# Nanobody variants against a bacterial multi-ubiquitin domain-containing protein

Target, a multi-ubiquitin domain-containing protein from Bacteria (possibly a single domain of it): MSNGKSEQAPGQNKSYSIIVNGRPKEVTQKKLSYLEVVQIAFPGEQPSPQRIYTVTFSNPHGKDGTMVEGQEEVIKDGIIFNVTKTDQS

Starting nanobody (numbered sequentially along the chain): EVQLVESGGGLVQPGGSLRLSCAASGFSIYEDGNIGWVRRAPGKGEELVAYLIARIGYTDYADSVKGRFTISADISKNTAYLQMNSLRVEDTAVYYCAKASFDGIGYGDHWGQGTLVTVSS

Predicted starting complex, target first:
Amino acid sequence: MSNGKSEQAPGQNKSYSIIVNGRPKEVTQKKLSYLEVVQIAFPGEQPSPQRIYTVTFSNPHGKDGTMVEGQEEVIKDGIIFNVTKTDQS
Amino acid sequence: EVQLVESGGGLVQPGGSLRLSCAASGFSIYEDGNIGWVRRAPGKGEELVAYLIARIGYTDYADSVKGRFTISADISKNTAYLQMNSLRVEDTAVYYCAKASFDGIGYGDHWGQGTLVTVSS
């Protein structure tokens, strides 16, 4: 690290703890997109046009709900995401 | 057009280090996707060894490399990196940088050409 400028110092933001499919995860942004939550839950799966991802969330305070493609959710303390995938035959 | 170009592979002794680079074009690493490093060794299938969602600071690693490999990105250069420390003979493989596509979170259509890492005494 030869530069002292903070613009290239990743990880200066606080980490936020969330739960995804029952597992604790750490992120550095407070706003997560549908795609990002799916990617946390199911990294590296092969693409399939028949696969549908359902994202639900629950908060100890504030709203519970679902996310669809194109949506973002601001995470709060204790948010829990559940992500399921469905392959239709 | 999405393109990924890997570099930095080579021959290294066990216990050594290498840093792989993945220059991305046609998408923003920060805004539009995640980056995985996948390796293929002869007689073995593909293994996702490291995974990054740069916008949200999420990283994950295969158990086989956890504690030894670190994925990172330089957003201003739109480039991802894999720092590989404490290399072992079993890390010998062609390493690919892959972009996950949302229409199915996988690596099929968005890979680079690969860079060979050989760990040998």

All structures and binding outcomes described here were predicted by computation, and none was measured.

Variant 1. R55->Y, in CDR2, came out far behind the starting design in the prediction. R55 had formed a salt bridge with target E36 and a hydrogen bond to the backbone of target K31. With tyrosine, which lacks arginine's charge and flexibility, the binder could not be placed reliably. The starting design remained the reference, the best design so far.

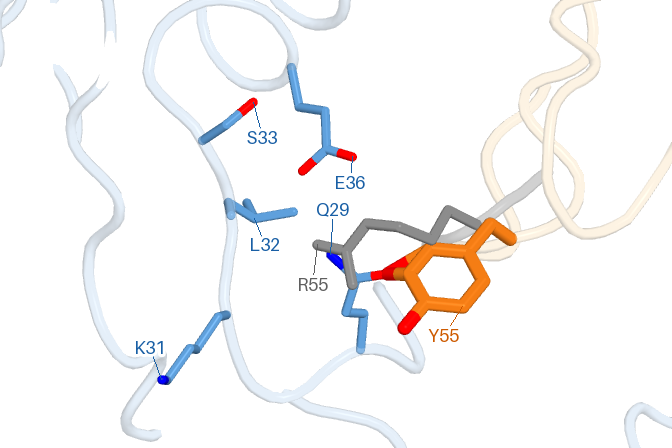
Binder edit R55->Y, with the old side chain in gray, the new one in orange, and target Q29, K31, L32, S33 and E36 in blue. In every panel, a dashed line is a polar contact in that particular model; the text goes by what most predictions agree on, which may be fewer bonds.

Variant 2. N34->Y, in CDR1, was expected to help and was carried forward in a new reference. N34 had touched and hydrogen-bonded to target Q39, whereas Y34 lay against target L35, E36 and Q39. The binder shifted, its Y51 gaining a hydrogen bond to target Q39 and its Y58 losing one to target K25. The ring's broader coverage probably outweighed the lost bonds.

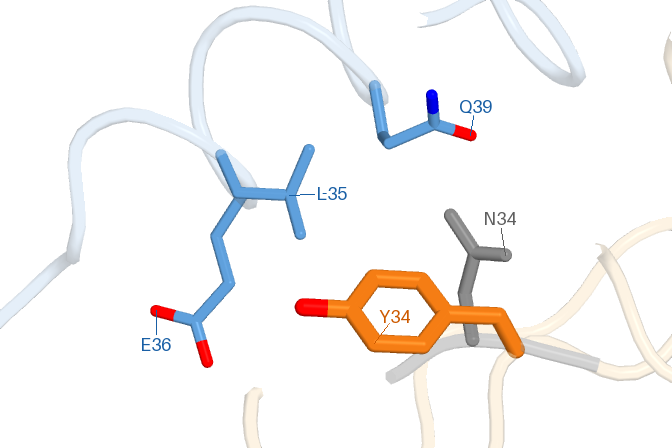
Binder edit N34->Y with target L35, E36 and Q39.

Variant 3. G104->S, in CDR3, was computed to be unfavorable. G104 had made no consistent contact, and serine only grazed target L35. The pose changed: binder Y51 and I53 lost their packing against target Q39, although binder Y58 regained its bond to target K25. Glycine may have allowed a loop shape that serine disfavored.

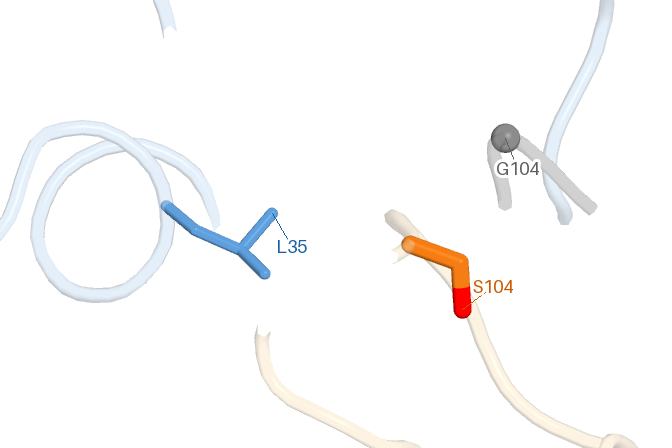
Binder edit G104->S near target L35, with the old binder overlaid on the new pose.

Variant 4. I56->A, in CDR2, was expected to give a much weaker binder. I56 had nestled among target V27, Q29, L32, E36 and I40. Alanine kept a backbone-to-backbone hydrogen bond with target T28 but none of that packing, and the binder moved. A methyl group was probably too small for this partly hydrophobic patch.

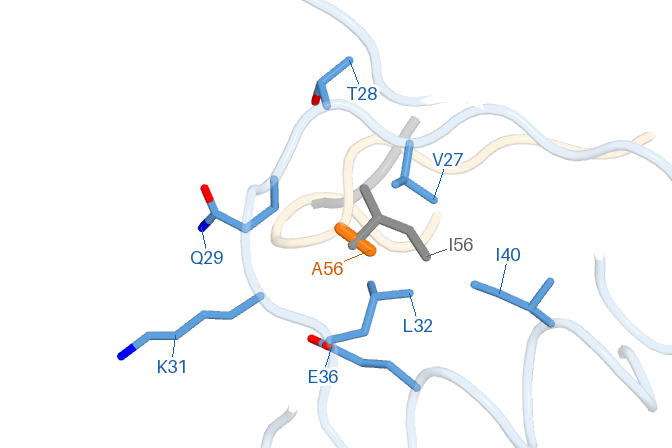
Binder edit I56->A with target V27, T28, Q29, L32, E36 and I40.

Variant 5. G57->V, in CDR2, was computed to be highly unfavorable. G57 had only brushed target E26 and T28, and valine left the complex without a dependable predicted arrangement. A branched side chain may have crowded the site or strained the loop beside binder I56.

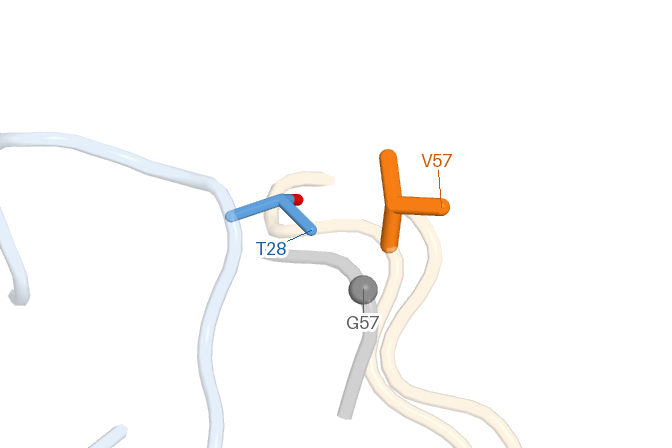
Binder edit G57->V beside target T28.

Variant 6. R55->S fell far behind the reference in the prediction. Arginine's links to target E36 and the K31 backbone gave way to an uncertain binding geometry. Since both small serine and bulky tyrosine fared badly, the position appeared to need arginine's combination of reach and positive charge.

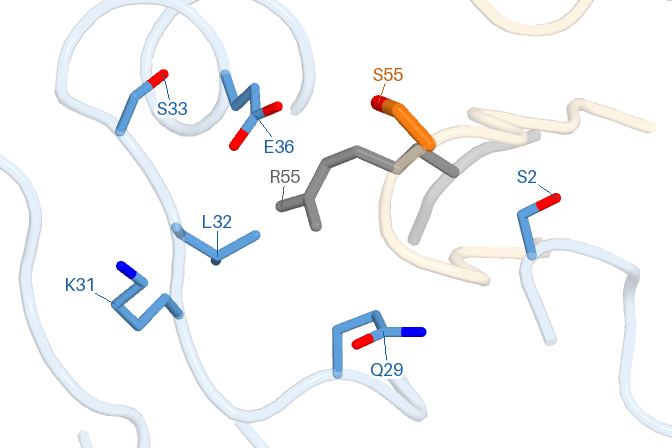
Binder edit R55->S with target Q29, K31, L32, S33 and E36.

Variant 7. D103->Q, in CDR3, came out ahead in the prediction and became part of the reference. D103 had lacked a stable partner, while the longer, neutral glutamine hydrogen-bonded to target E69. In the adjusted pose, binder Y107 met target P47 and the S48 backbone, and binder Y58 bonded to target K25. Removing a negative charge near an acidic target residue may also have contributed.

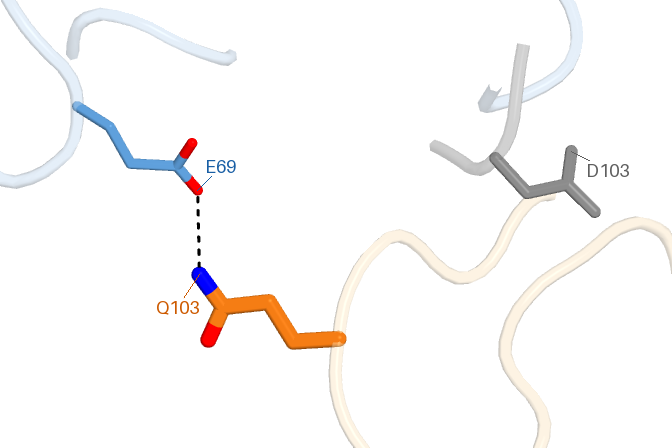
Binder edit D103->Q near target E69, with the old binder overlaid on the new pose.

Variant 8. D109->N, in CDR3, was computed to be about neutral and was not kept. Both side chains rested against target Q46, suggesting that this contact did not require a charge. The bond from binder Q103 to target E69 disappeared without evident cost, so it may not have been the main benefit in variant 7.

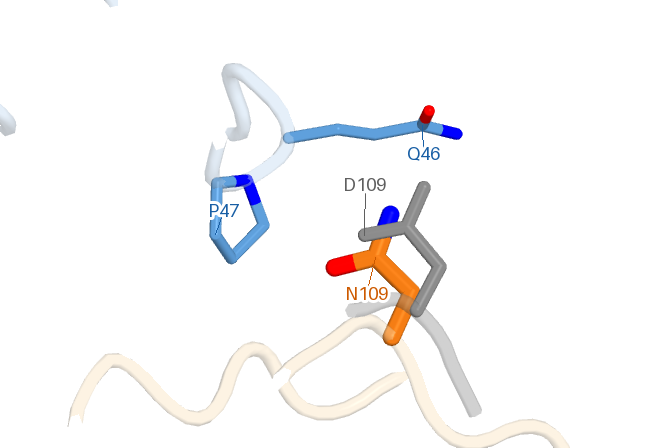
Binder edit D109->N with target Q46 and P47.

Variant 9. Y58->F, in CDR2, was expected to make a stronger binder, which became the reference. Removing the hydroxyl ended the hydrogen bond to target K25, but the ring stayed against target K25 and I40 and now reached P43. Binder D60 also met that proline. Nonpolar packing appeared to matter more here than the hydrogen bond.

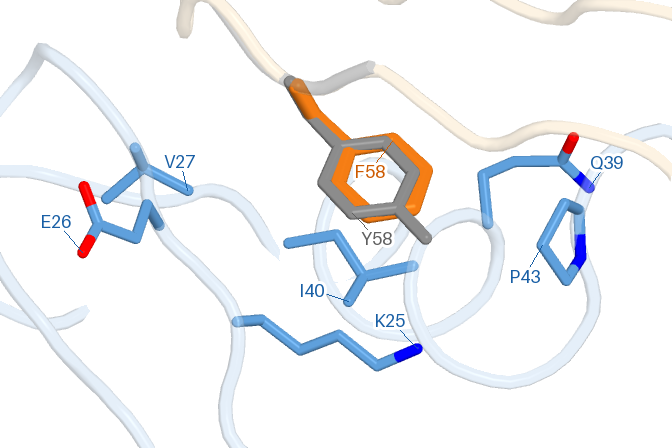
Binder edit Y58->F with target K25, E26, V27, Q39, I40 and P43.

Variant 10. F102->M, in CDR3, was expected to hurt. Phenylalanine had spanned target L35, Q39 and P47, of which methionine retained only Q39. As the binder moved, its I53 and D109 lost packing against target Q39 and Q46, respectively. A flexible chain seemed a poor substitute for the broad, rigid ring.

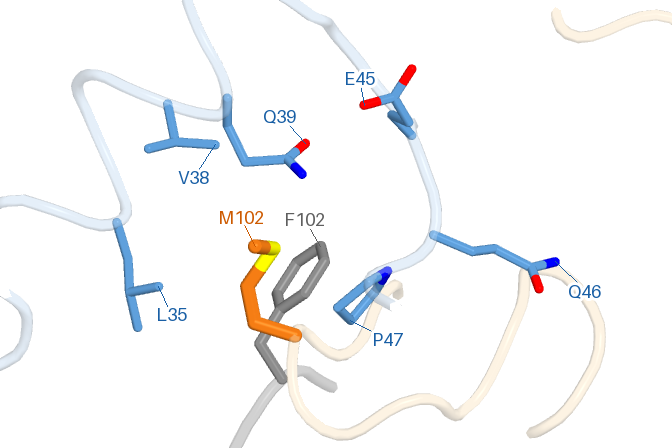
Binder edit F102->M with target L35, V38, Q39, E45, Q46 and P47.

Variant 11. G57->S came out behind in the prediction. Where glycine had made only glancing contact, serine pressed against target T28 and hydrogen-bonded to it, and binder R55 gained a backbone hydrogen bond to target Q29. These gains did not explain the result. Together with valine's larger penalty, it suggested that glycine's small size or backbone freedom mattered.

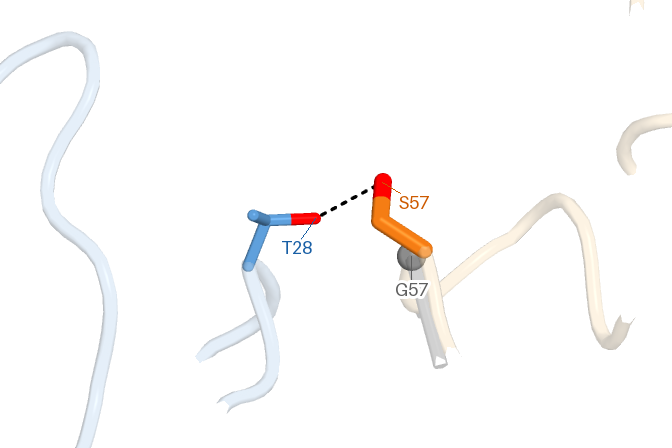
Binder edit G57->S beside target T28.

Variant 12. G108->L, in CDR3, was expected to hurt substantially. Glycine had lightly touched target Q46, and leucine found no lasting contact. The pose changed, separating binder F58 from target P43 and binder F102 from target P47, while binder D60 gained a salt bridge to target K25. The added bulk may have distorted the loop.

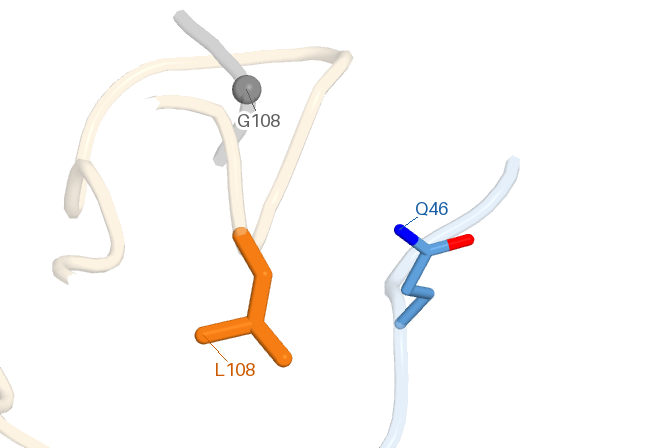
Binder edit G108->L near target Q46, with the old binder overlaid on the new pose.

Variant 13. I53->L, in CDR2, was computed to be strongly unfavorable. The side chain's contact moved from target Q39 to E36, and the repositioned binder lost contacts from its Y34, Y51 and D109 to target L35, G44 and Q46, respectively. Because these isomers are similarly hydrophobic, the position of the branch probably made the difference.

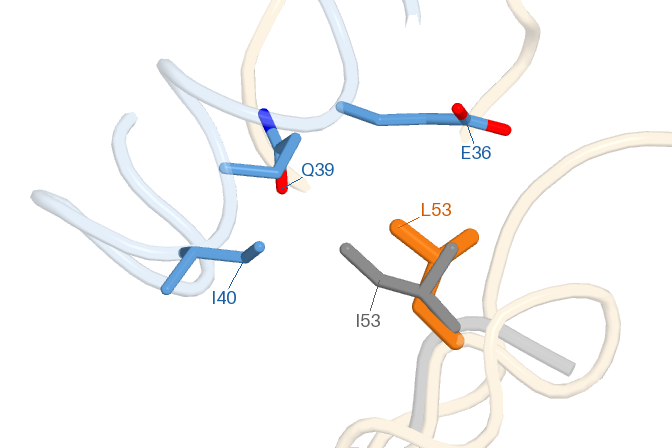
Binder edit I53->L with target E36, Q39 and I40.

Variant 14. With Y51->N, in CDR2, a far weaker binder was expected. Tyrosine had hydrogen-bonded to target Q39 and lain across Q39, P43 and G44, whereas asparagine scarcely reached P43. Binder I105 found new contacts in the altered pose, but binder F58, D60 and F102 lost packing. Asparagine was apparently too short to replace the ring.

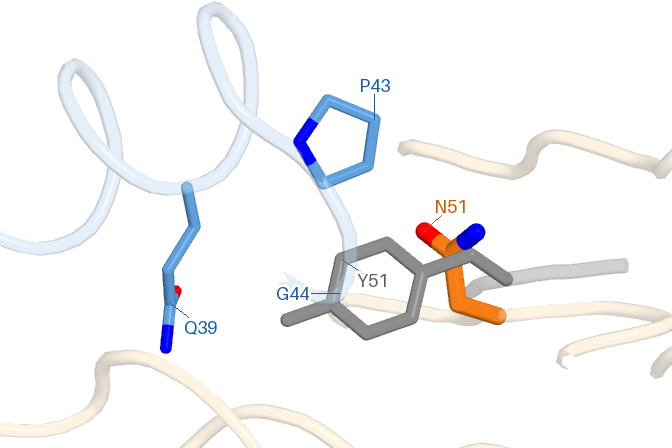
Binder edit Y51->N with target Q39, P43 and G44.

Variant 15. Y51->K came out far behind in the prediction. Lysine kept contact with target P43 but not Q39 or G44, and the binder shifted, losing contacts at its Y34, F58 and D109. Taken with variant 14, this suggested that neither length nor polarity could stand in for tyrosine's flat ring and hydroxyl.

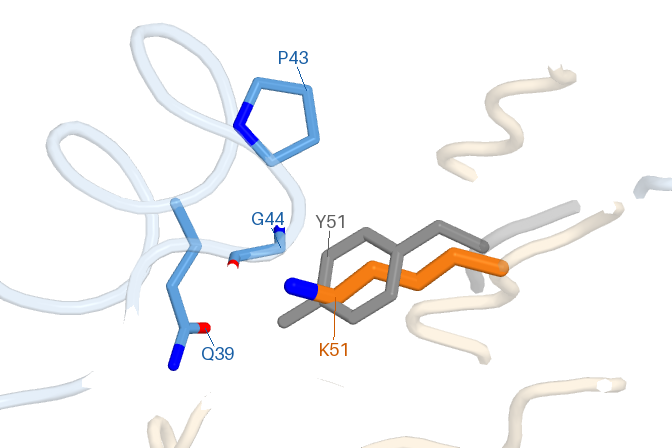
Binder edit Y51->K with target Q39, P43 and G44.

Variant 16. Y34->W was computed to be unfavorable. Tyrosine had covered target L35 and Q39, while tryptophan kept Q39 but exchanged L35 for P43 and G44. Binder Y51 lost its packing against target Q39 and G44, and its hydrogen bond moved to the Q39 backbone. The larger ring probably competed with Y51 for the same surface.

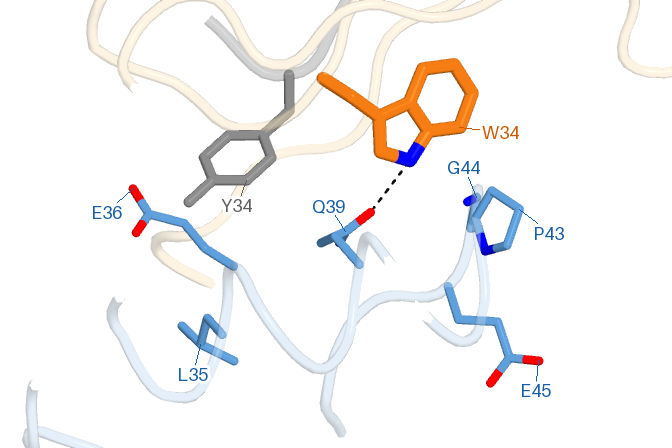
Binder edit Y34->W with target L35, E36, Q39, P43, G44 and E45.

The best design overall was variant 9, which carried N34->Y + Y58->F + D103->Q and came out far ahead of the starting design in the prediction, with a confidently modelled interface.

Final nanobody: EVQLVESGGGLVQPGGSLRLSCAASGFSIYEDGYIGWVRRAPGKGEELVAYLIARIGFTDYADSVKGRFTISADISKNTAYLQMNSLRVEDTAVYYCAKASFQGIGYGDHWGQGTLVTVSS

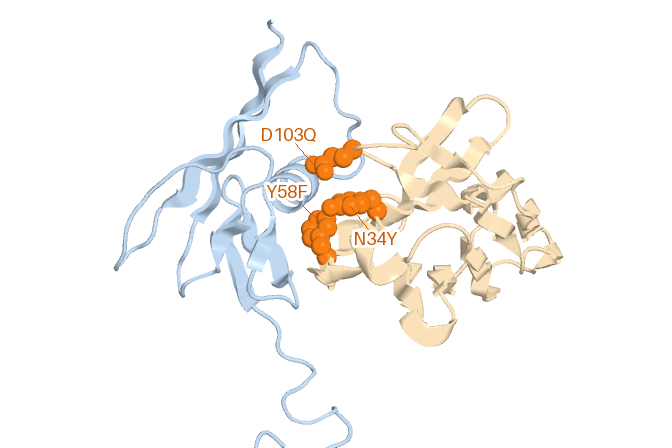
The whole final complex, with the target in pale blue, the binder in pale orange, and side chains that differ from the start as orange spheres.

Overall, the predictions favored a binder that covered the target helix bearing L35, E36, Q39 and I40, along with the neighboring strands and the P43 loop. Binder CDR2 carried much of the interface, with arginine preferred at 55 for target E36, isoleucine at 53 and 56 for close packing, tyrosine at 51 for target Q39, and phenylalanine at 58. Elsewhere on the binder, tyrosine at 34 and phenylalanine at 102 suited target L35 and Q39, glutamine was favored over aspartate at 103, and 109 accepted aspartate or asparagine. The predictions argued against replacing binder glycines 57, 104 and 108, removing the charge at 55, shrinking 56, moving the branch at 53, enlarging the ring at 34, or giving up the rings at 51 and 102.